The target is a Rieske domain-containing protein from Bradymonadales, possibly just one domain of it: MAGPVVDAVRFVDVAGVDEVVEGEGKIVFVGARRLALFRDGEDVHCIENRCPHAGGFLGLGRVEGCQVRCPRHDWAFDFTTGDCLSDPRYDVRRYPVRVEGGRVLVGVAE

The starting binder is a 114-residue nanobody: DVQLQESGGGLVQAGGSLRLSCAASGSLFSFLSTGWWRQAPGKEREFVARILRKGRIDLADSVKGRFTISIDSAENTLALQMNRLKPEDTAVYYCFARGDPRYWGQGTQVTVSS

The two are predicted to dock like this:
Amino acid sequence: MAGPVVDAVRFVDVAGVDEVVEGEGKIVFVGARRLALFRDGEDVHCIENRCPHAGGFLGLGRVEGCQVRCPRHDWAFDFTTGDCLSDPRYDVRRYPVRVEGGRVLVGVAE
Amino acid sequence: DVQLQESGGGLVQAGGSLRLSCAASGSLFSFLSTGWWRQAPGKEREFVARILRKGRIDLADSVKGRFTISIDSAENTLALQMNRLKPEDTAVYYCFARGDPRYWGQGTQVTVSS
């Protein structure tokens, strides 16, 4: 029980909300970490940028609805849940997002 | 933790129907998505159908028009209605619930004979 708190989250300002355009991803950085933002109406979602299959950049993938297809091998990921629809062993990590004052803030663990 | 239990599998002739159910120990609406994957012998698991928390439904192309997925909120069960079954639908069907991590049921066998 008395271990480090692995789910402590620090929110970092990464983009203006208007920079995240419906239908395409946006690659952002928290430190050296490359993450991908996607818009779903009024909501903004954040997932790992690196596709777990072969390392393609999900932020550059083709967006259809709530899914993005990795440009390397067209694997499908739902950016609202992190689900991999091509192989359930390879879900991607989601990051918490807040939109405050026209800014997108992404939560990362310390 | 969360336990999922499938039921409703069995043997059916091609063209027939089956209804699979998945009971959950926690509210199905607390998950990001719930749904079904299947695995035929010697093959990888493949996506079948899911419901997202907000109600969006995704179906694999191979089952569109034949399978319907739903949640019975009163019974807290996920259902997969499978119509016009084909031999290639033969597989173990696994219920899943996407929390963090993803939870799986034990699987239920569906066998479709000609």

The site on the target is rich in acidic side chains. Strands supply Asp40, Asp43, Gln67 and Asp78, while loops supply Cys66, the stretch from Thr80 to Pro88, Asp91 and Arg94. The nanobody meets this surface with its three binding loops, CDR1, CDR2 and CDR3, and with part of its framework.

Residues are numbered sequentially along each chain, not by an antibody scheme. Every swap is in the binder, and each variant is built on and compared with the best design so far, the working design. All structures and binding outcomes here are computed, and none has been measured.

Is binding better after Leu32Ile, or not?

Prediction: better, yes. The binder's Leu32, in CDR1, rests against the target's Thr81 and Arg94. Isoleucine keeps only the Thr81 contact, while the binder's Leu52 now settles against that threonine too. Isoleucine is the same size as leucine but branches closer to the backbone, which may let the loops fit better around Thr81. The swap is kept.

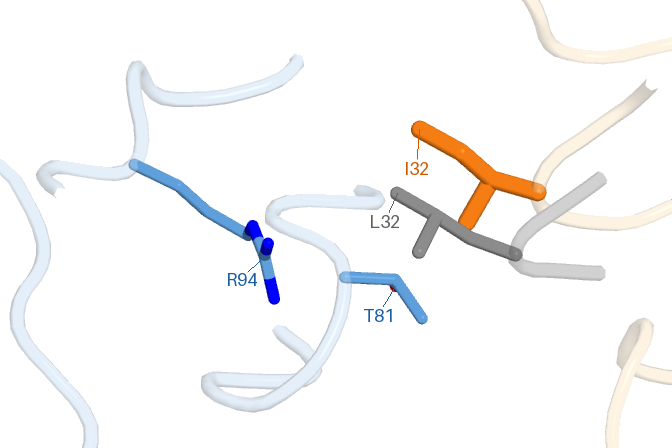
Leu32Ile beside the target's Thr81 and Arg94, with the old side chain in gray, the new one in orange and target residues in blue. In every panel, a dashed line is a polar contact in that particular model; the text follows the consensus of the predictions, so the two can differ.

Would Arg50Lys hurt the binder's grip on the target?

Prediction: no, it would improve it. Arg50, in CDR2, forms salt bridges with the target's Asp78 and Asp83, hydrogen bonds to Thr81 and lies against Asp78 and Leu85. Lysine gives up the Leu85 contact in this model but keeps the rest. Its compact charged tip may fit between the aspartates more easily than arginine's broad, flat one. Lys50 joins the working design.

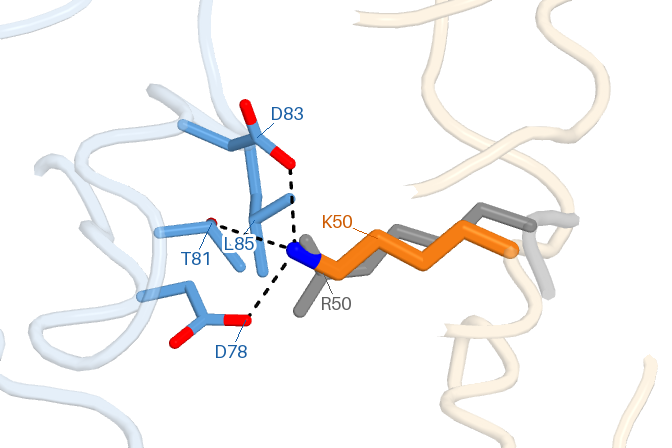
Arg50Lys with the target's Asp78, Thr81, Asp83 and Leu85.

After Leu52Asn/Arg98Lys, does binding go down?

Prediction: no, it goes up. In CDR2, Leu52 leans on the target's Thr81, whereas asparagine only grazes Thr80 and Thr81. In CDR3, Arg98 pairs with the target's Asp83 and Asp91 and hydrogen bonds to the backbone of Thr81. Lysine keeps the Asp91 salt bridge and lies against Gly82 and Asp83.

Nearby, the binder's Ile32, Ser33 and Lys50 pick up contacts with the target's Arg94, Thr81 and Asp83, respectively. Smaller side chains may let the surfaces settle closer, though neither swap can be credited alone. Both are carried forward.

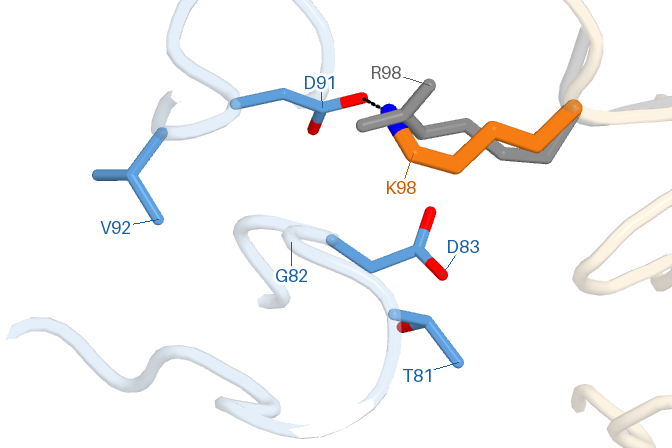
The Arg98Lys swap with the target's Thr81, Gly82, Asp83, Asp91 and Val92.

Is Ile32Leu/Arg56Ser worth making?

Prediction: probably not, as binding falls sharply. In the working design, Ile32 touches the target's Thr81 and Arg94, and Arg56 in CDR2 rests on the target's Cys66. The variant has no reliably modelled position on the target, so there are no new contacts to read. It undoes an earlier gain and removes a long, positive side chain from an acidic interface. Either could matter, and both swaps are dropped.

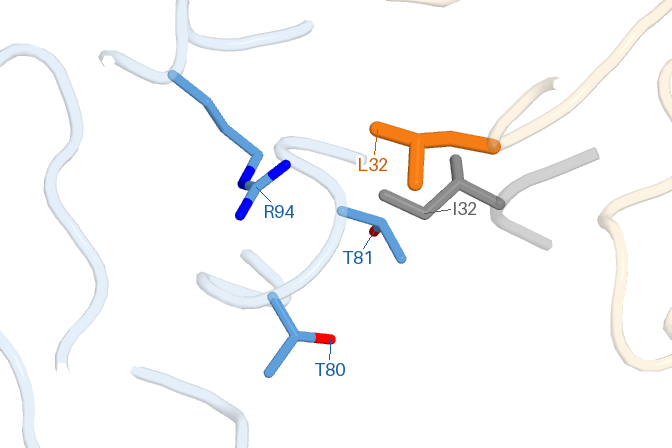
The Ile32Leu swap near the target's Thr80, Thr81 and Arg94.

What does Asp58Glu do to complex formation?

Prediction: it leaves it about the same. The binder's Asp58, in CDR2, hydrogen bonds to the target's Gln67 but sits near the like charge of Asp78. Glutamate keeps that bond and adds packing against Gln67, and the binder's Arg56 gains a salt bridge with the target's Asp40. The negative charge beside Asp78 remains, however, which may be why the additions bring no clear benefit. The working design keeps Asp58.

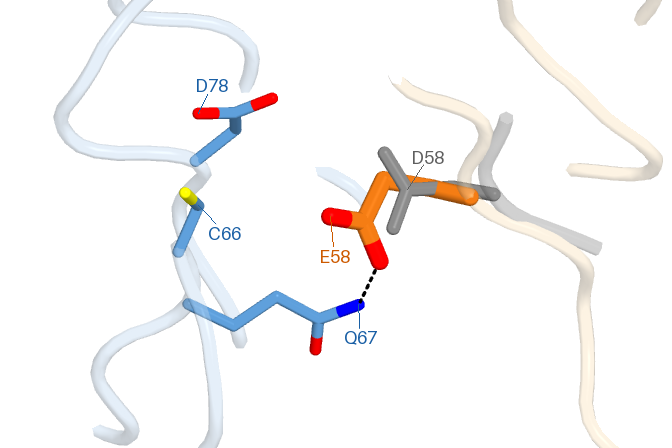
Asp58Glu with the target's Cys66, Gln67 and Asp78.

Is Lys50Arg/Gly99Leu bad news for binding?

Prediction: yes, very bad news. In the working design, Lys50 bridges the target's Asp78 and Asp83 and by now lies against Leu85 as well. Arginine holds on to Asp83 alone. Position 99, in CDR3, makes no lasting target contact as glycine or leucine.

The whole binder shifts. Its Ser33 loses the target's Thr81 and Asp83, and its Trp37 loses Leu85. New contacts form, including the binder's Asn52 with Asp78 and Lys54 with Asp40, but apparently do not compensate. This variant cannot separate the two swaps, and neither is kept.

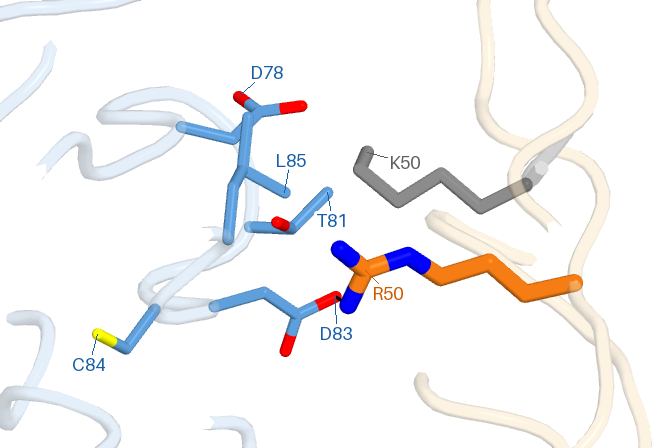
The Lys50Arg swap with the target's Asp78, Thr81, Asp83, Cys84 and Leu85.

Is binding better after Ser33Ile?

Prediction: no, it is far worse. The binder's Ser33, in CDR1, sits against the target's Thr81 and hydrogen bonds to Asp83. With isoleucine, no convincing arrangement of the complex emerges. A branched hydrocarbon cannot replace serine's hydroxyl, and it probably crowds a spot suited to something small and polar. Ser33 stays.

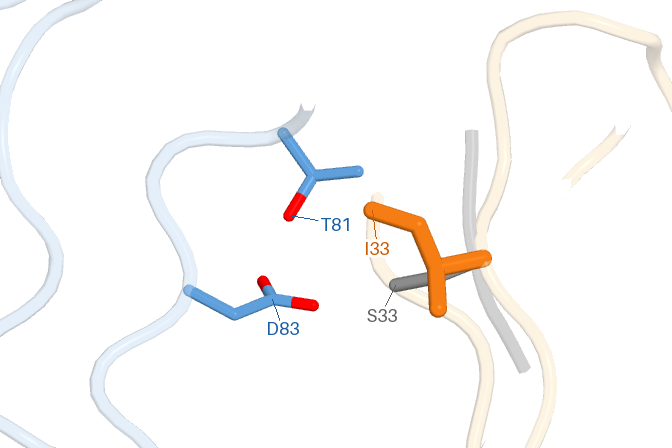
Ser33Ile beside the target's Thr81 and Asp83.

Would Arg56Glu hurt the binder's grip?

Prediction: yes, it would weaken it greatly. The binder's Arg56 rests on the target's Cys66, within reach of Asp40. Glutamate reverses the charge, and the binder no longer finds a dependable placement. Repulsion from the acidic surface is a plausible cause, together with the loss of arginine's long stem against Cys66. The swap is discarded.

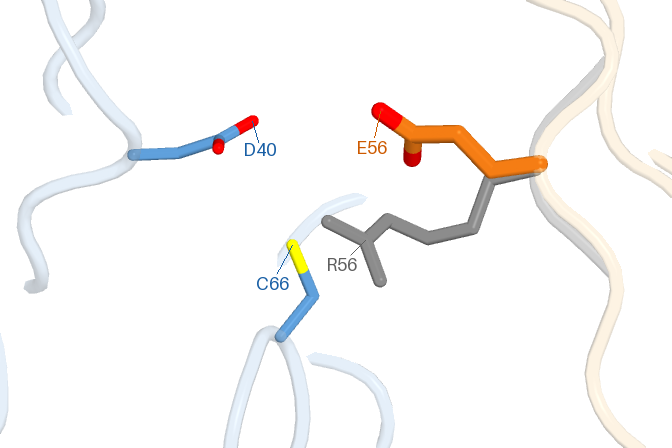
Arg56Glu, with the variant laid onto the earlier design's pose, near the target's Asp40 and Cys66.

After Lys50Arg on its own, does binding go down?

Prediction: yes, a long way. Lysine's salt bridges to the target's Asp78 and Asp83, and its contact with Leu85, give way to a complex too uncertain to interpret. This swap is therefore enough to cause a large predicted loss without Gly99Leu. Both residues are positive, so shape is the likely difference. Arginine did reach both aspartates in the starting design, but lysine was preferred there too, and it stays.

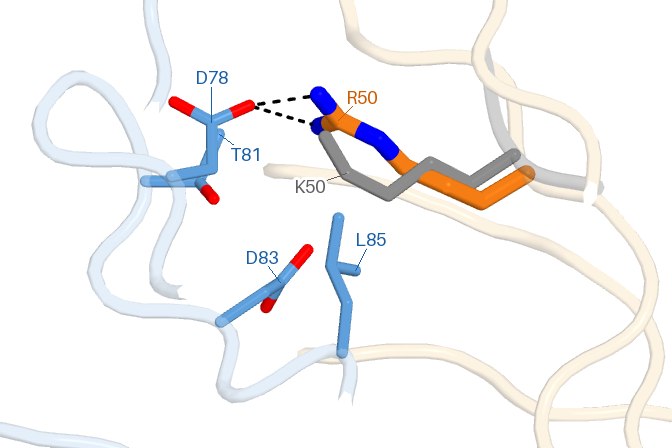
Lys50Arg with the target's Asp78, Thr81, Asp83 and Leu85.

Is Asp58Leu worth making?

Prediction: probably, yes, since a gain in binding is expected. The binder gives up its hydrogen bond to the target's Gln67 but also sheds the negative charge beside Asp78. Leucine nestles against Cys66, Gln67 and Asp78. The binder's Arg56 and Lys98 gain salt bridges to the target's Asp40 and Asp83, respectively, although Ser33 slips off Thr81 and Lys98 off Gly82.

Glutamate here also brought the Asp40 bridge, without a predicted gain. That points to charge removal, nonpolar packing or both as the useful change. Leu58 is carried forward.

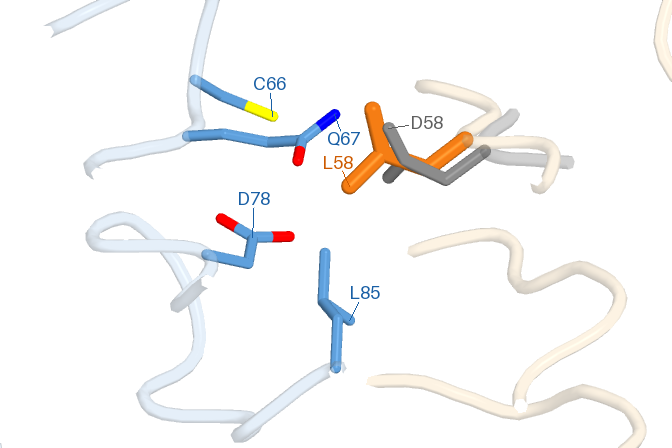
Asp58Leu among the target's Cys66, Gln67, Asp78 and Leu85.

How does Ser30Gly affect complex formation?

Prediction: it leaves it essentially unaffected. Position 30 is in CDR1, but neither serine nor glycine makes a consistent contact with the target. Any extra flexibility from glycine seems to matter little. The working design keeps Ser30.

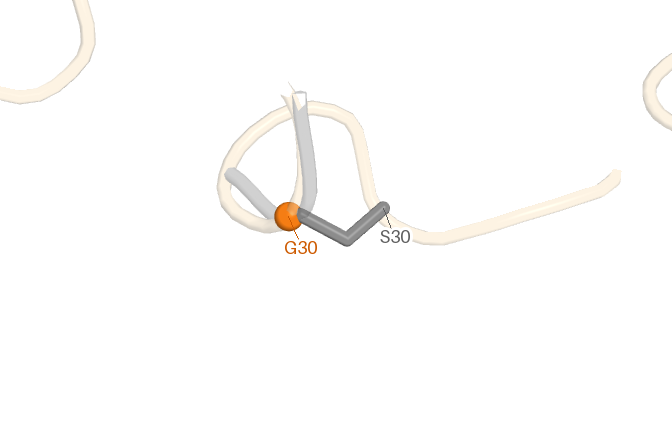
Ser30Gly, with no target residue close enough to be drawn.

Is Lys98Ser bad news for binding?

Prediction: yes, it is. The binder's Lys98 now forms salt bridges with the target's Asp83 and Asp91. Serine manages a hydrogen bond to Asp83, but it is short and uncharged, and the link to Asp91 disappears. The binder's Arg102 gains contact with the target's Pro88, evidently too little to make up the loss. This position seems to need reach and positive charge, so Lys98 stays.

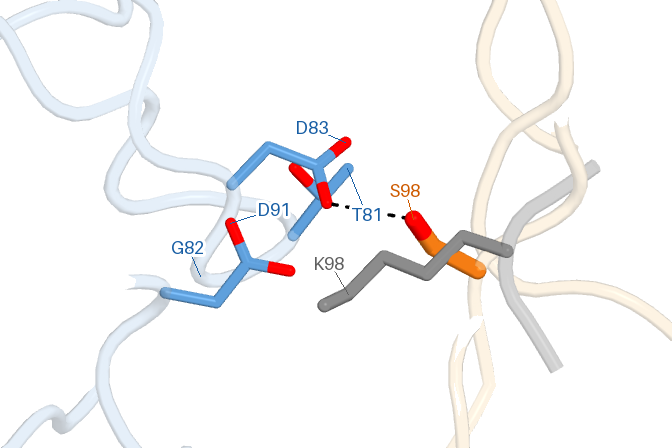
Lys98Ser with the target's Thr81, Gly82, Asp83 and Asp91.

Is binding better after Arg56Asp, or not?

Prediction: it is worse. The binder's Arg56 pairs with the target's Asp40 and rests on Cys66, and aspartate does neither. The binder's Lys54 picks up Asp40, which may soften the loss. As with glutamate in the earlier background, an acid appears poorly suited to this spot. Arg56 is retained.

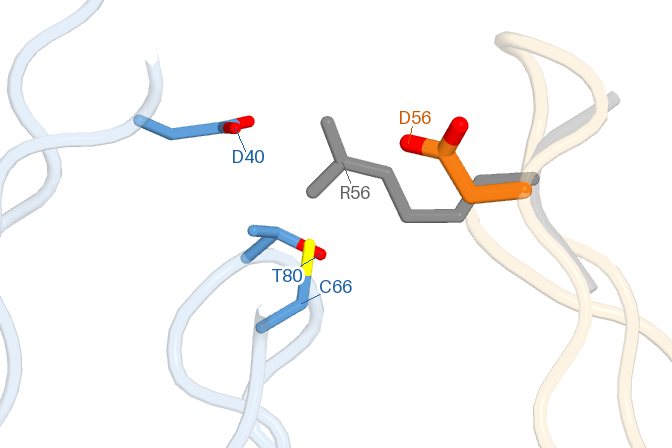
Arg56Asp near the target's Asp40, Cys66 and Thr80.

Would Asn52Phe hurt the binder's grip?

Prediction: yes, severely. The binder's Asn52 only brushes the target's Thr80 and Thr81, yet with phenylalanine the complex cannot be modelled with confidence. Leucine was accommodated here in earlier designs, so the bulk and rigidity of the ring are likelier problems than nonpolar character alone. A light contact need not mean spare room. Asn52 stays.

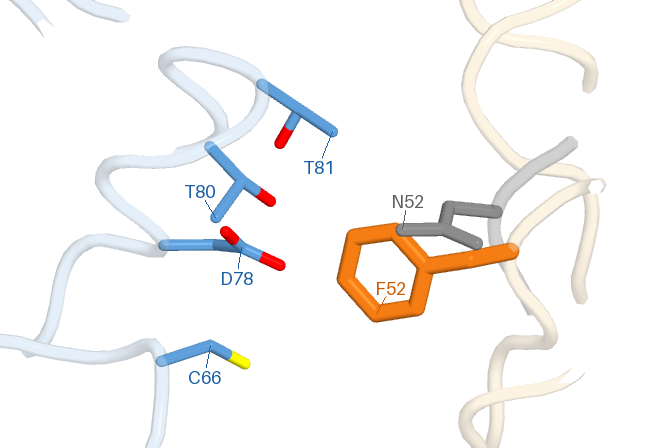
Asn52Phe with the target's Cys66, Asp78, Thr80 and Thr81.

After Ile32Glu, does binding go down?

Prediction: no, it stays about level. The binder trades isoleucine's packing against the target's Thr81 and Arg94 for a salt bridge to Arg94. An acid has a positive partner here, and the new pairing seems roughly to repay the lost packing. With no clear gain, the working design keeps Ile32.

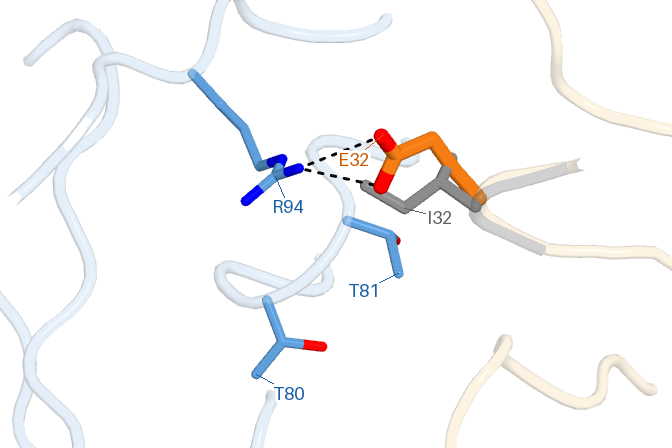
Ile32Glu beside the target's Thr80, Thr81 and Arg94.

Is Phe29Arg/Gly99Arg/Pro101Glu worth making?

Prediction: probably, yes, as binding improves. Position 29 is in CDR1 and positions 99 and 101 are in CDR3, and none holds a stable target contact before or after.

The differences appear elsewhere. The binder's Ser33 regains the target's Thr81, and Arg102 rests on Pro88. The binder's Lys98 hydrogen bonds to the backbone of Thr81 while losing its packing on Asp83, and Glu44 no longer sits near the like charge of the target's Asp87. Altered loop shape or overall charge could be responsible, but the contacts do not settle why, or which swap matters. All three are kept.

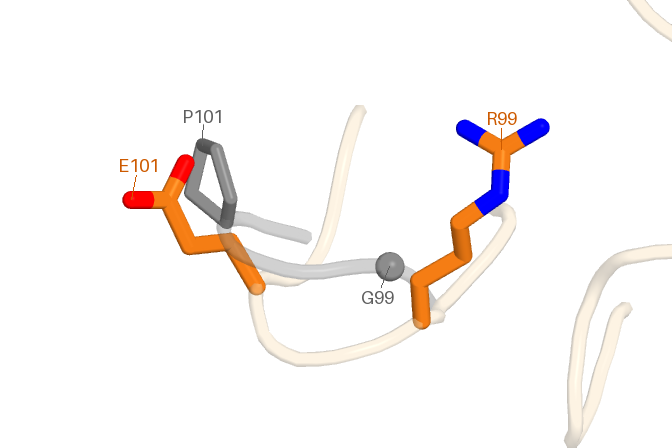
Gly99Arg and Pro101Glu, with no target residue close enough to be drawn.

That variant is the best design overall, with a confidently modelled interface and far better predicted binding than the start. It carries Phe29Arg/Leu32Ile/Arg50Lys/Leu52Asn/Asp58Leu/Arg98Lys/Gly99Arg/Pro101Glu.

Its sequence is: DVQLQESGGGLVQAGGSLRLSCAASGSLRSFISTGWWRQAPGKEREFVAKINRKGRILLADSVKGRFTISIDSAENTLALQMNRLKPEDTAVYYCFAKRDERYWGQGTQVTVSS

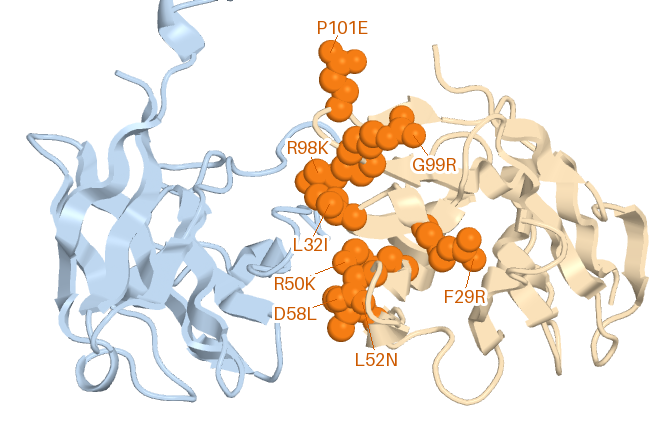
The whole final complex, with the target in pale blue, the binder in pale orange and side chains that differ from the start as orange spheres.

So what does this target want from a binder? The predictions favor positive side chains of the right shape facing its aspartates. The binder's Lys50 serves the target's Asp78 and Asp83, while Lys98 and Arg102 serve Asp83 and Asp91. In CDR2, Lys54 pairs with the target's Asp43 and Arg56 with Asp40.

Around those charges, the predictions favor a small polar residue at binder position 33, a modestly sized one at 52, and leucine at 58 against the target's Cys66, Gln67 and Asp78. At binder position 32, isoleucine and glutamate do about equally well beside the target's Arg94. The framework's Trp37, Phe47 and Trp104 cover the target's Leu85 to Pro88, though no swap tests them.

The predictions argue against arginine at binder position 50, isoleucine at 33, a bulky ring at 52 and a short, neutral side chain at 98. They also disfavor acids at 56 and 58, where the binder approaches the target's own negative charges.